# Designing a minibinder against an archaeal winged helix protein

The target was an ArnR1-like winged helix-turn-helix domain-containing protein from Archaeoglobus, possibly represented here by just one domain.

Target sequence: MRKSRMEIIFEILKNVEDGIGAKTRLMYASNLDWRNFSRYISFLEEEGFVVCSGDSYKLTEKGKLLLQKMREVAELFSSQAALKI

The starting design was an 87-residue helical minibinder.

Starting sequence: SNMSLADIAKELRKLAKQFMKAAKKKDKKKAKKVFKKIMKLIRKNLKVAKKFLRVLFKVSKDENPTLFVLLIGDLIDEIEDAIDAQQ

Backbone model:
Amino acid sequence: MRKSRMEIIFEILKNVEDGIGAKTRLMYASNLDWRNFSRYISFLEEEGFVVCSGDSYKLTEKGKLLLQKMREVAELFSSQAALKI
Amino acid sequence: SNMSLADIAKELRKLAKQFMKAAKKKDKKKAKKVFKKIMKLIRKNLKVAKKFLRVLFKVSKDENPTLFVLLIGDLIDEIEDAIDAQQ
């Protein structure tokens, strides 16, 4: 089962919180190819969760809150599928 | 009588956009109405894990529309994977 959108966003936000904000370093730390990374980072920036200053992404206060809320439900990012057959 | 998986995914995308729009406008009445439509669509047409449903309700109660829409997006991705597996 592939990583969910929740897992991917959670990893990106954690890496940015940890100080990995340079675009290329963040992409590799998040285990994403360029196309997927570009989609997710654009979404996070457009929605106001991250901001790019210089060449480095940083969490906004809204992004810190999102990450906090994601931690509260993190046990559901395990590889268990939502859809049953 | 049964919606196809493709029809379900399309309707979920439409309702998720409506939910986020209502939430951004702080229109709680509309957001609750759309939430109920989303939950009805899921219950009527899909079998989903009980744990996933609990999180959808918790995130809705916490008024976290971004997390809610992301969870619906994950469900949509799983539906699309199921469609691809039917080839």
């Amino acid at each position: 089962m592939r990583k969910s959108r929740m897992e991917i966003i959670f990893e990106i936000l954690k890496n940015v919180e940890d100080g990995i904000g340079a675009k290329t370093r963040l992409m590799y730390a998040s285990n994403l190819d360029w196309r997927n990374f570009s989609r997710y980072i654009s979404f996070l920036e457009e929605e106001g969760f991250v901001v790019c200053s210089g060449d480095s992404y940083k969490l906004t206060e809204k992004g810190k809150l999102l990450l906090q809320k994601m931690r509260e439900v993190a046990e559901l990012f395990s590889s268990q599928a939502a859809l049953k057959i | 009588s049964n919606m196809s998986l493709a029809d379900i995914a399309k309707e979920l995308r439409k309702l998720a956009k409506q939910f986020m729009k209502a939430a951004k406008k702080k229109d709680k009445k509309k957001a609750k109405k759309v939430f109920k439509k989303i939950m009805k669509l899921i219950r009527k047409n899909l079998k989903v894990a009980k744990k996933f449903l609990r999180v959808l309700f918790k995130v809705s109660k916490d008024e976290n529309p971004t997390l809610f829409v992301l969870l619906i997006g994950d469900l949509i991705d799983e539906i699309e994977d199921a469609i691809d597996a039917q080839q």

The site on the target combined a hydrophobic helical surface (Met6, Ile9, Phe49, Leu66, Met70, Val73, Leu76), the basic residues Arg2 and Arg5, and the C-terminal tail from Gln80 to Lys84. The binder met it mainly with helices 3 and 4 and the loop preceding helix 3.

No structure or outcome described here was measured in an experiment; all are model predictions. Each candidate was compared with its parent, the best design up to that point. Below, residues belong to the binder unless marked as the target's.

## Leu41 to Ile and Leu70 to Ile

The first candidate paired Leu41 to Ile with Leu70 to Ile, and predicted binding was enhanced. Position 41, in helix 2, had no lasting contact with the target in either form. In helix 4, Ile70 kept the leucine's packing against target Met6 and Ile9 and added target Arg5. Its branching near the backbone may have suited this surface better, though the substitutions were not separated. This candidate became the parent.

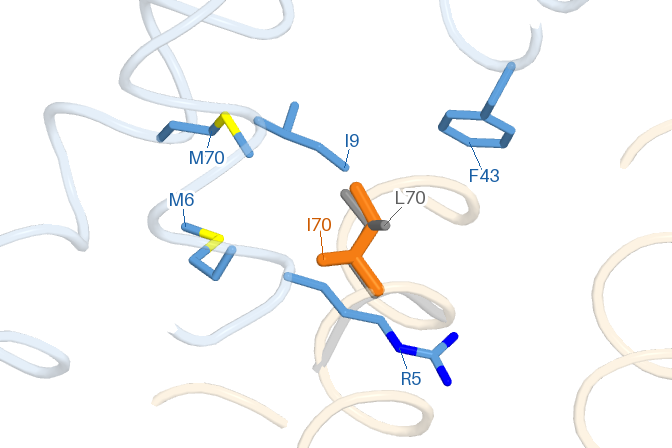
Leu70 to Ile beside target Arg5, Met6 and Ile9, with the old side chain gray, the new one orange and target residues blue. In every panel, a dashed line is a polar contact in that particular model; only those that persist from model to model count as bonds in the text.

## Lys47 to Glu and Val55 to Ile

Lys47 to Glu with Val55 to Ile appeared to leave predicted affinity far lower, and no reliable binding arrangement emerged. Lys47, in the loop, had lain against target Lys84 and bonded to it backbone to backbone. Val55, in helix 3, had rested on target Val73 and Leu76. Either the charge reversal or the extra bulk could have been responsible.

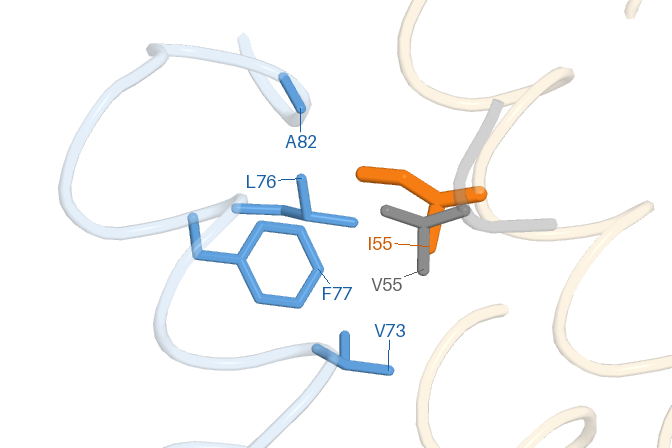
Val55 to Ile near target Val73, Leu76 and Phe77.

## Lys24 to His and Asp81 to Glu

The candidate carrying Lys24 to His and Asp81 to Glu was predicted to bind about as well as the parent, which stayed. In helix 1, His24 replaced a salt bridge to target Glu47 with a hydrogen bond. In helix 4, Glu81 preserved the salt bridge to target Arg2, which Asp77 now joined. Both substitutions conserved a polar partnership, plausibly explaining the tolerance.

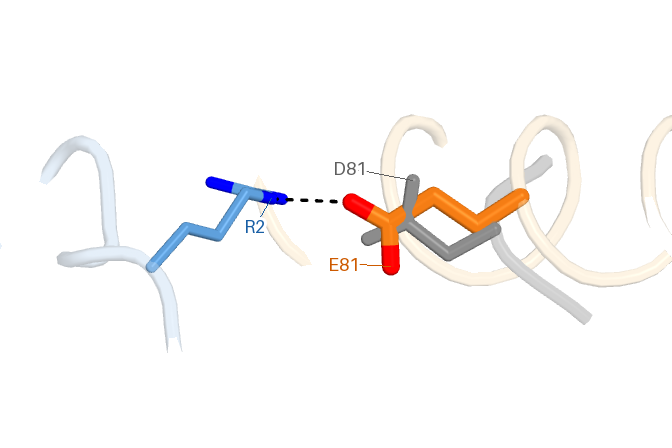
Asp81 to Glu beside target Arg2.

## Ala82 to Ile and Asp84 to Ala

With Ala82 to Ile and Asp84 to Ala, modelled binding rose. Neither new side chain, late in helix 4, held a contact with the target, so the effect was presumably indirect. Lys51 gained a hydrogen bond with target Gln80, and Asp62 a salt bridge with target Lys69. Meanwhile, loop residues 46, 47 and 49 lost their hold on the target's tail. Both substitutions were carried forward.

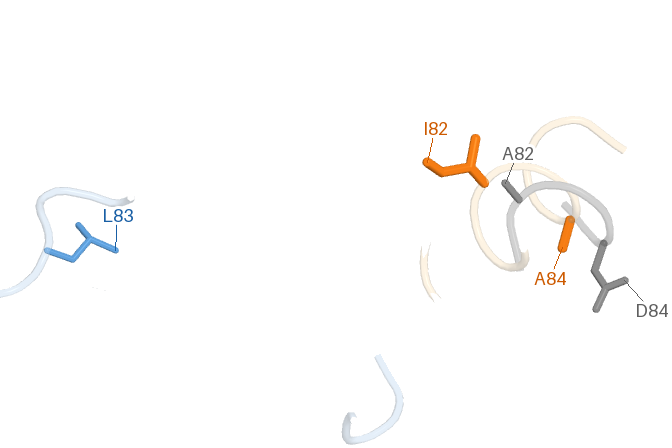
Ala82 to Ile and Asp84 to Ala near target Leu83.

## Leu67 to Ala and Asp81 to Val

Leu67 to Ala was examined alongside Asp81 to Val. Predicted binding was greatly diminished, and the complex could not be modelled with confidence. Leu67, in helix 4, had nestled among target Met6, Leu66, Lys69 and Met70, a space alanine would leave partly empty. Valine also removed the charge that paired with target Arg2.

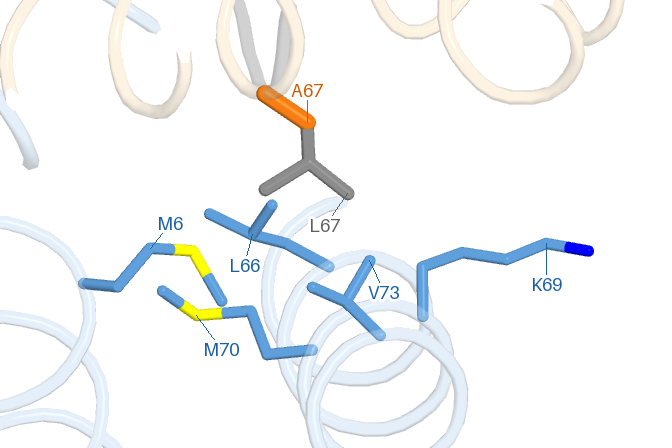
Leu67 to Ala, overlaid on the parent's pose, among target Met6, Leu66, Lys69 and Met70.

## Arg54 to Asp and Asp62 to Glu

It seemed that Arg54 to Asp with Asp62 to Glu lowered predicted affinity. Arg54, in helix 3, had only brushed the target, and aspartate made no lasting contact. In the following loop, Glu62 lost the salt bridge to target Lys69 but stayed near target Glu72, perhaps leaving repulsion uncompensated. The binder shifted, regaining its loop contacts with the tail while Phe52 and Val55 left target Phe77.

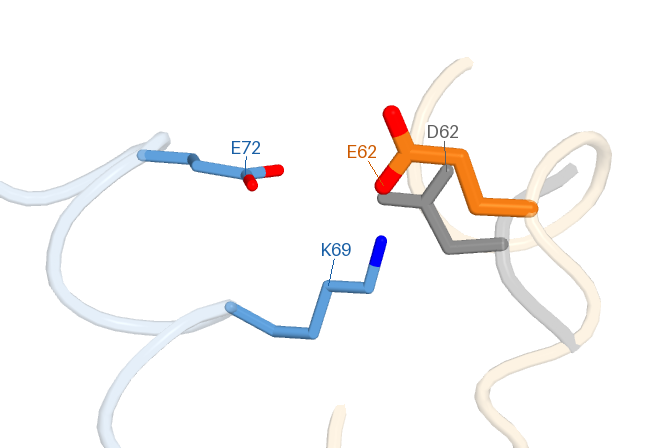
Asp62 to Glu near target Lys69 and Glu72.

## Asp77 to Asn and Asp81 to Ser

The Asp77 to Asn and Asp81 to Ser candidate was expected to bind far worse. These helix 4 aspartates had formed salt bridges with target Arg5 and Arg2, respectively. In the shifted complex, Asn77 merely grazed that Arg5 and Ser81 had no lasting contact. Neutral polar groups apparently could not replace negative charge opposite the arginines.

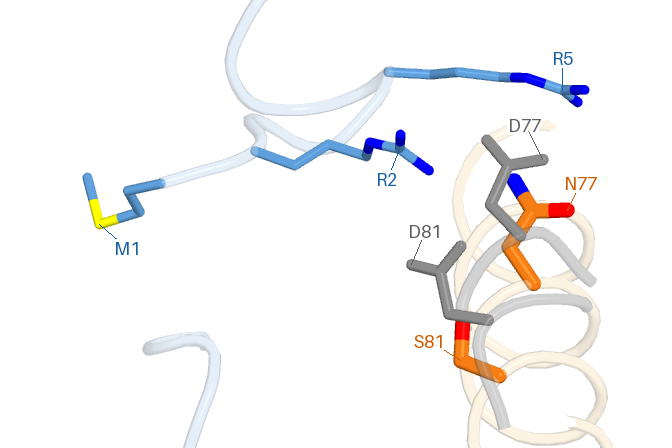
Asp77 to Asn and Asp81 to Ser facing target Arg2 and Arg5.

## Val55 to Trp and Asp81 to Glu

On combining Val55 to Trp with Asp81 to Glu, modelled binding dropped steeply, with no dependable placement of the binder. Glu81 had been tolerated earlier, so suspicion fell on the tryptophan. Valine had fitted against target Val73, Leu76 and Phe77, where an indole ring probably lacked room.

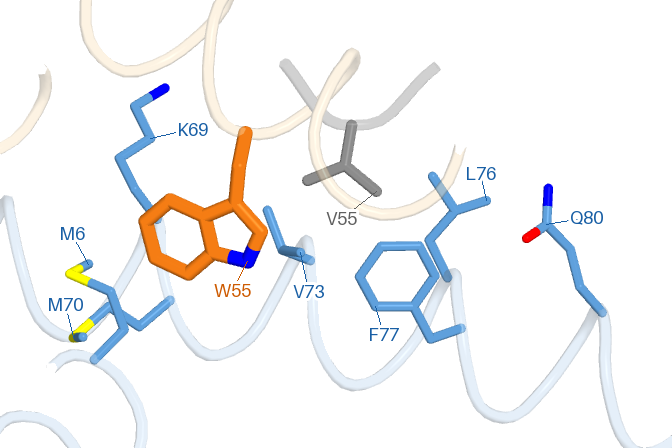
Val55 to Trp near target Val73, Leu76 and Phe77.

## Arg54 to Ala and Leu71 to Phe

Arg54 to Ala and Leu71 to Phe came next, and predicted binding was diminished. Ala54 gave up the arginine's marginal contacts. Phe71, in helix 4, reached target Met6 and Val73 as well as the leucine's partner, target Phe77. However, the binder moved and Val55 lost target Val73, suggesting that the ring displaced existing packing.

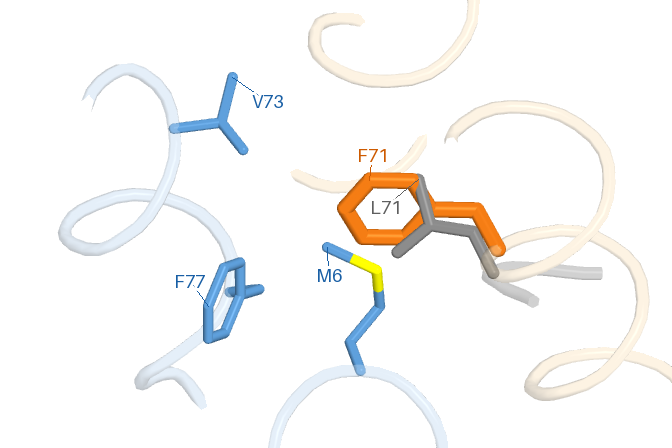
Leu71 to Phe among target Met6, Val73 and Phe77.

## Met20 to Tyr and Asn64 to Leu

Met20 to Tyr with Asn64 to Leu appeared to leave predicted affinity where it was. Both original residues had been peripheral. Tyr20, in helix 1, hydrogen-bonded to target Glu47, and Leu64, in a loop, settled against target Lys62, Leu65 and Leu66. Losses in the shifted complex, including Lys58 against target Leu76, may have offset these gains. The parent was retained.

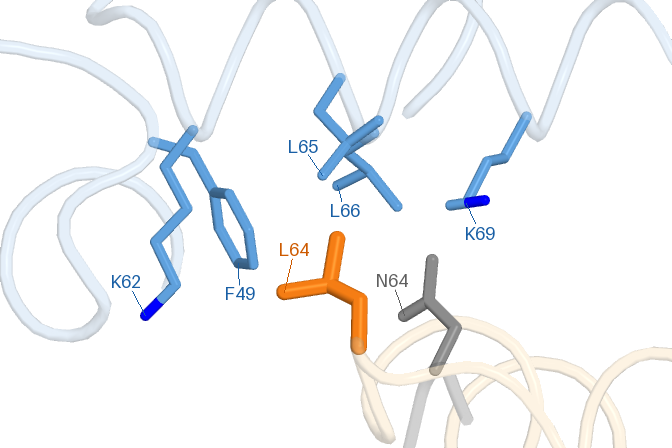
Asn64 to Leu beside target Lys62, Leu65 and Leu66.

## Ile70 to Leu and Gly73 to Gln

The candidate with Ile70 to Leu and Gly73 to Gln was computed to bind far worse. Leu70 exchanged target Arg5 and Met6 for target Phe43, keeping target Ile9. Gln73, also in helix 4, pressed on target Arg5, which glycine had scarcely reached. Asp74 and Asp77 lost packing with target Ser4 and Arg2, respectively, consistent with crowding near the target's N-terminus.

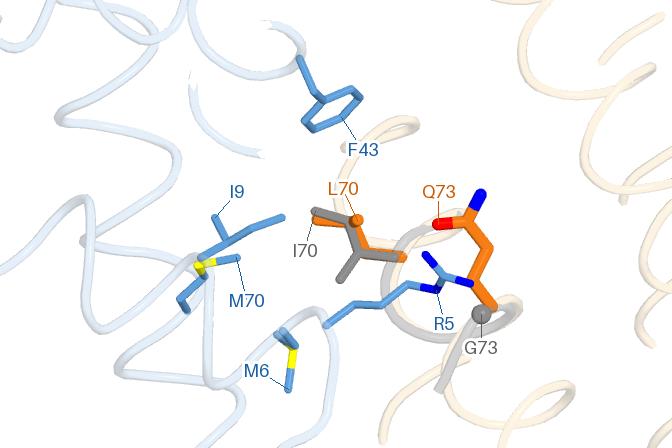
Ile70 to Leu and Gly73 to Gln near target Arg5, Met6, Ile9 and Phe43.

## Gly73 to Ala and Asp81 to Asn

With Gly73 to Ala and Asp81 to Asn, modelled binding fell sharply. The new methyl group met target Arg5. Asn81 could not keep the salt bridge to target Arg2, and Asp77 lost its contacts with that arginine too. Crowding and lost charge were both plausible causes.

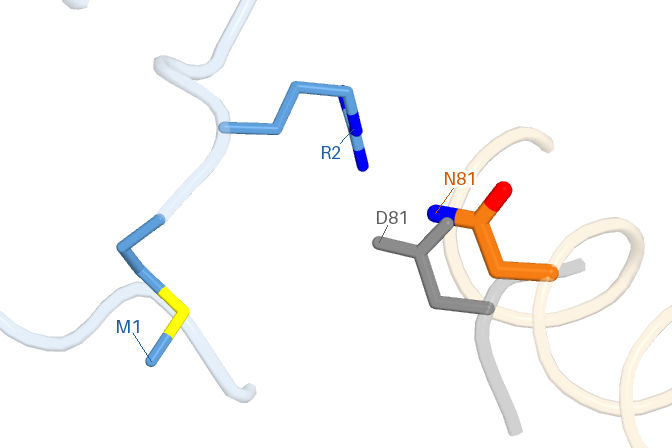
Asp81 to Asn near target Met1 and Arg2.

## Leu67 to Pro and Asp81 to Glu

Leu67 to Pro was examined with Asp81 to Glu. Predicted binding was severely diminished, and no convincing complex formed. Given the earlier tolerance of Glu81, proline was the likelier cause. It removed the leucine that had lain among target Met6, Leu66 and Met70, and it may also have distorted helix 4.

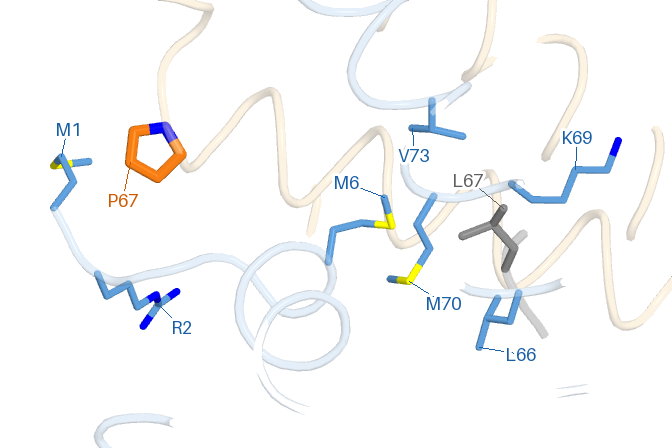
Leu67 to Pro, overlaid on the parent's pose, near target Met6, Leu66, Lys69 and Met70.

## Thr66 to Val and Ile70 to Leu

Thr66 to Val with Ile70 to Leu seemed to leave predicted affinity lower. Val66, early in helix 4, kept threonine's packing against target Phe43 and Phe49. Leu70 again lost target Arg5, and the binder shifted. This supported a preference for isoleucine at 70, although the missing threonine hydroxyl might also have mattered.

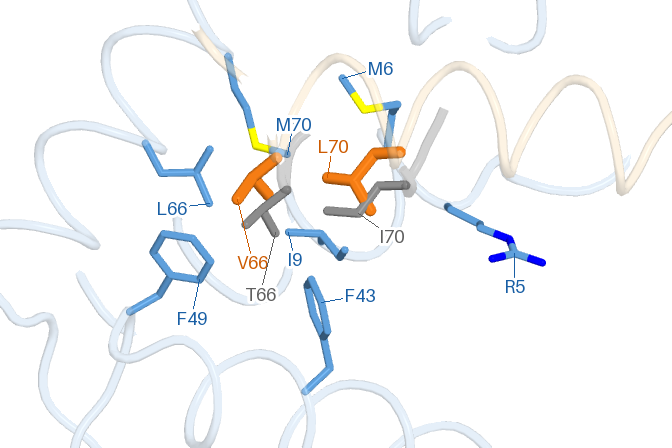
Ile70 to Leu and Thr66 to Val near target Arg5, Met6, Ile9, Phe43 and Phe49.

## Gly73 to Ser and Asp74 to Ser

The Gly73 to Ser and Asp74 to Ser candidate was predicted to bind worse. Asp74 had lain against target Ser4 and Arg5 and hydrogen-bonded to the backbone of target Arg5 and Met6, an arrangement suited to a carboxylate capping the start of a helix. Ser74 kept only the bond to target Met6, while Ser73 leaned on target Arg5. A weaker cap was one likely cost.

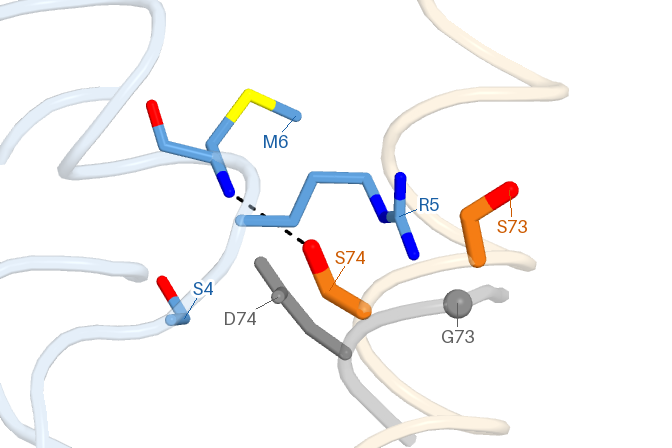
Asp74 to Ser and Gly73 to Ser beside target Ser4, Arg5 and Met6.

## Gly73 to Ala and Asp77 to Glu

With Gly73 to Ala and Asp77 to Glu, modelled binding dropped a long way. Ala73, like glycine, hardly reached target Arg5. Glu77 formed salt bridges with target Arg2 and Arg5, though it lost aspartate's hydrogen bond with the former. Elsewhere, Leu67 lost target Leu66. These contacts did not readily explain so large a decline.

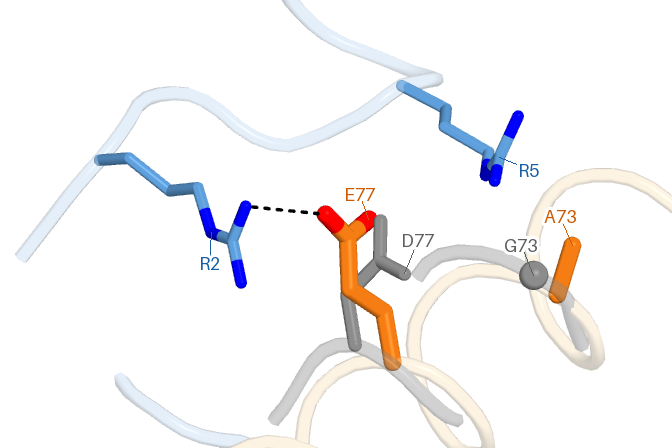
Asp77 to Glu and Gly73 to Ala facing target Arg2 and Arg5.

## Lys24 to Leu and Phe52 to Trp

Lys24 to Leu was paired with Phe52 to Trp, and predicted binding was essentially unaffected. Leu24 surrendered the salt bridge to target Glu47. As the binder shifted, Trp52 in helix 3 traded target Phe77 for target Leu76 and Ala82. Either both positions were permissive or their effects cancelled, and neither substitution was kept.

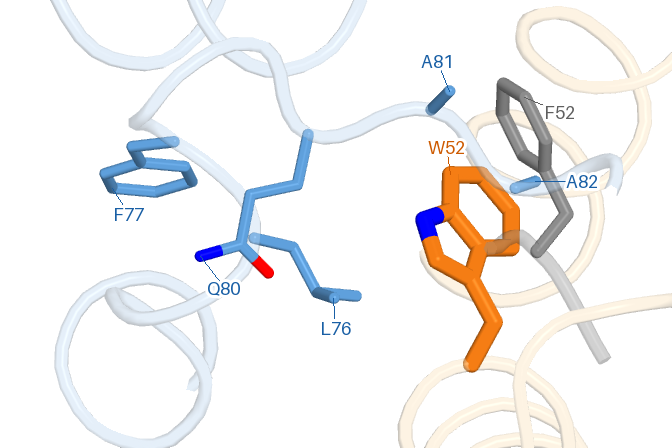
Phe52 to Trp near target Leu76, Phe77 and Ala82.

## Ser4 to Asp and Ile8 to Val

Ser4 to Asp with Ile8 to Val appeared to leave predicted affinity unchanged. These positions, in the binder's opening loop and helix 1, had no lasting contact with the target before or after. The parent stayed.

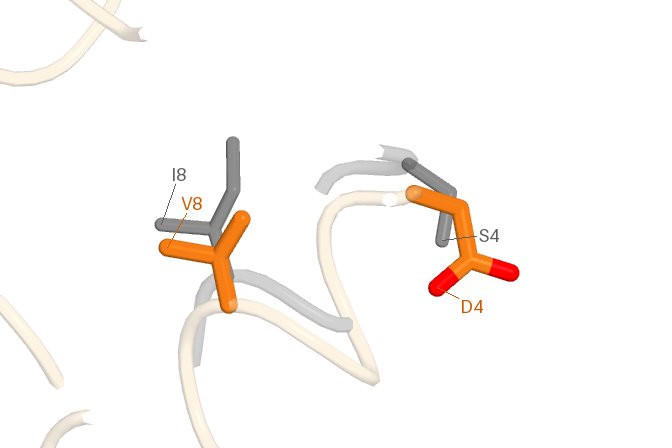
Ser4 to Asp and Ile8 to Val, with no target residue close enough to draw.

## Ala49 to Lys and Asn64 to Asp

The candidate with Ala49 to Lys and Asn64 to Asp was predicted to bind better. Ala49 had been out of contact in the parent. Lys49 lay along target Ala81 and Leu83 and hydrogen-bonded to the backbone of target Ala81 and Ala82, while Asp64 remained peripheral. The binder shifted, and Leu46 and Lys47 rejoined the tail. Because that rejoining had also occurred in weaker candidates, lysine's own contacts offered the likelier explanation, though its effect was not isolated. Both substitutions were kept.

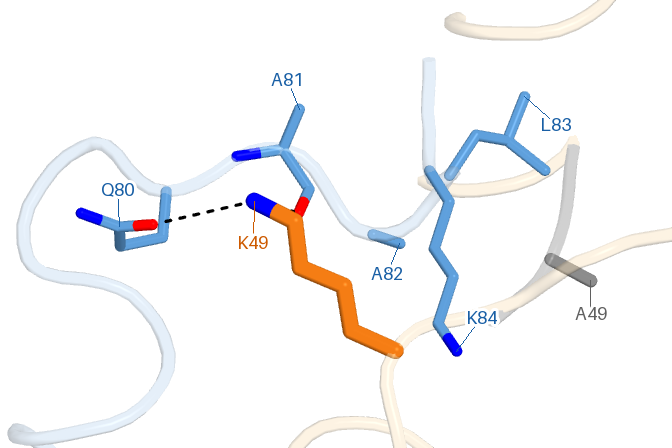
Ala49 to Lys, with the old binder overlaid on the new pose, beside target Ala81, Ala82 and Leu83.

## The resulting design

That last candidate was the best overall, with a confidently modelled interface and far better predicted binding than the start. It carried Leu41 to Ile, Ala49 to Lys, Asn64 to Asp, Leu70 to Ile, Ala82 to Ile and Asp84 to Ala.

Final sequence: SNMSLADIAKELRKLAKQFMKAAKKKDKKKAKKVFKKIMKIIRKNLKVKKKFLRVLFKVSKDEDPTLFVILIGDLIDEIEDIIAAQQ

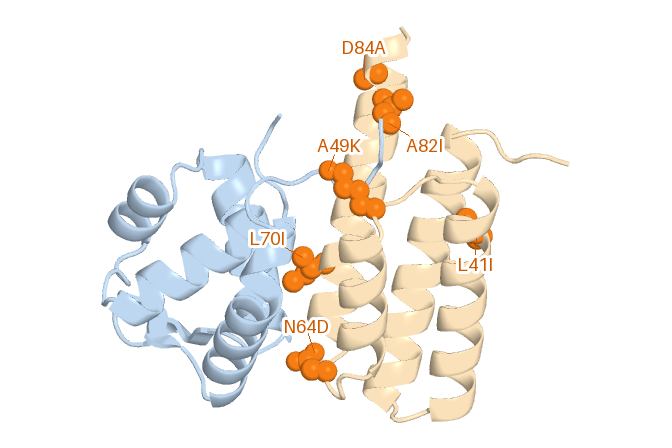
The final complex, with the target pale blue, the binder pale orange and side chains that differ from the start as orange spheres.

## What the target wanted from a binder

Since substitutions came in pairs, preferences at single positions remained inferences. The predictions favored closely fitting aliphatic side chains on the hydrophobic surface: Leu67 among target Met6, Leu66 and Met70, Ile70 against target Arg5, Met6 and Ile9, and Val55 against target Val73 and Leu76. Candidates that enlarged Val55 or Leu71, or put alanine or proline at 67, fared worse.

At the target's N-terminus, the predictions favored acidic residues: Asp74 at the start of the target's helix, Asp77 opposite target Arg5, and aspartate or glutamate at 81 opposite target Arg2. Every candidate that neutralized one of these, or replaced Gly73, had weaker predicted binding.

Around the edge, the favored design paired Asp62 with target Lys69 and held the target's tail through Leu46, Lys47, Lys49 and Glu78, largely by hydrogen bonds to its backbone. Positions 20, 24, 52 and 64 appeared more forgiving. Overall, the predictions favored preserving the snug core and acidic patch, and avoiding extra bulk or lost charge there even when it brought new contacts.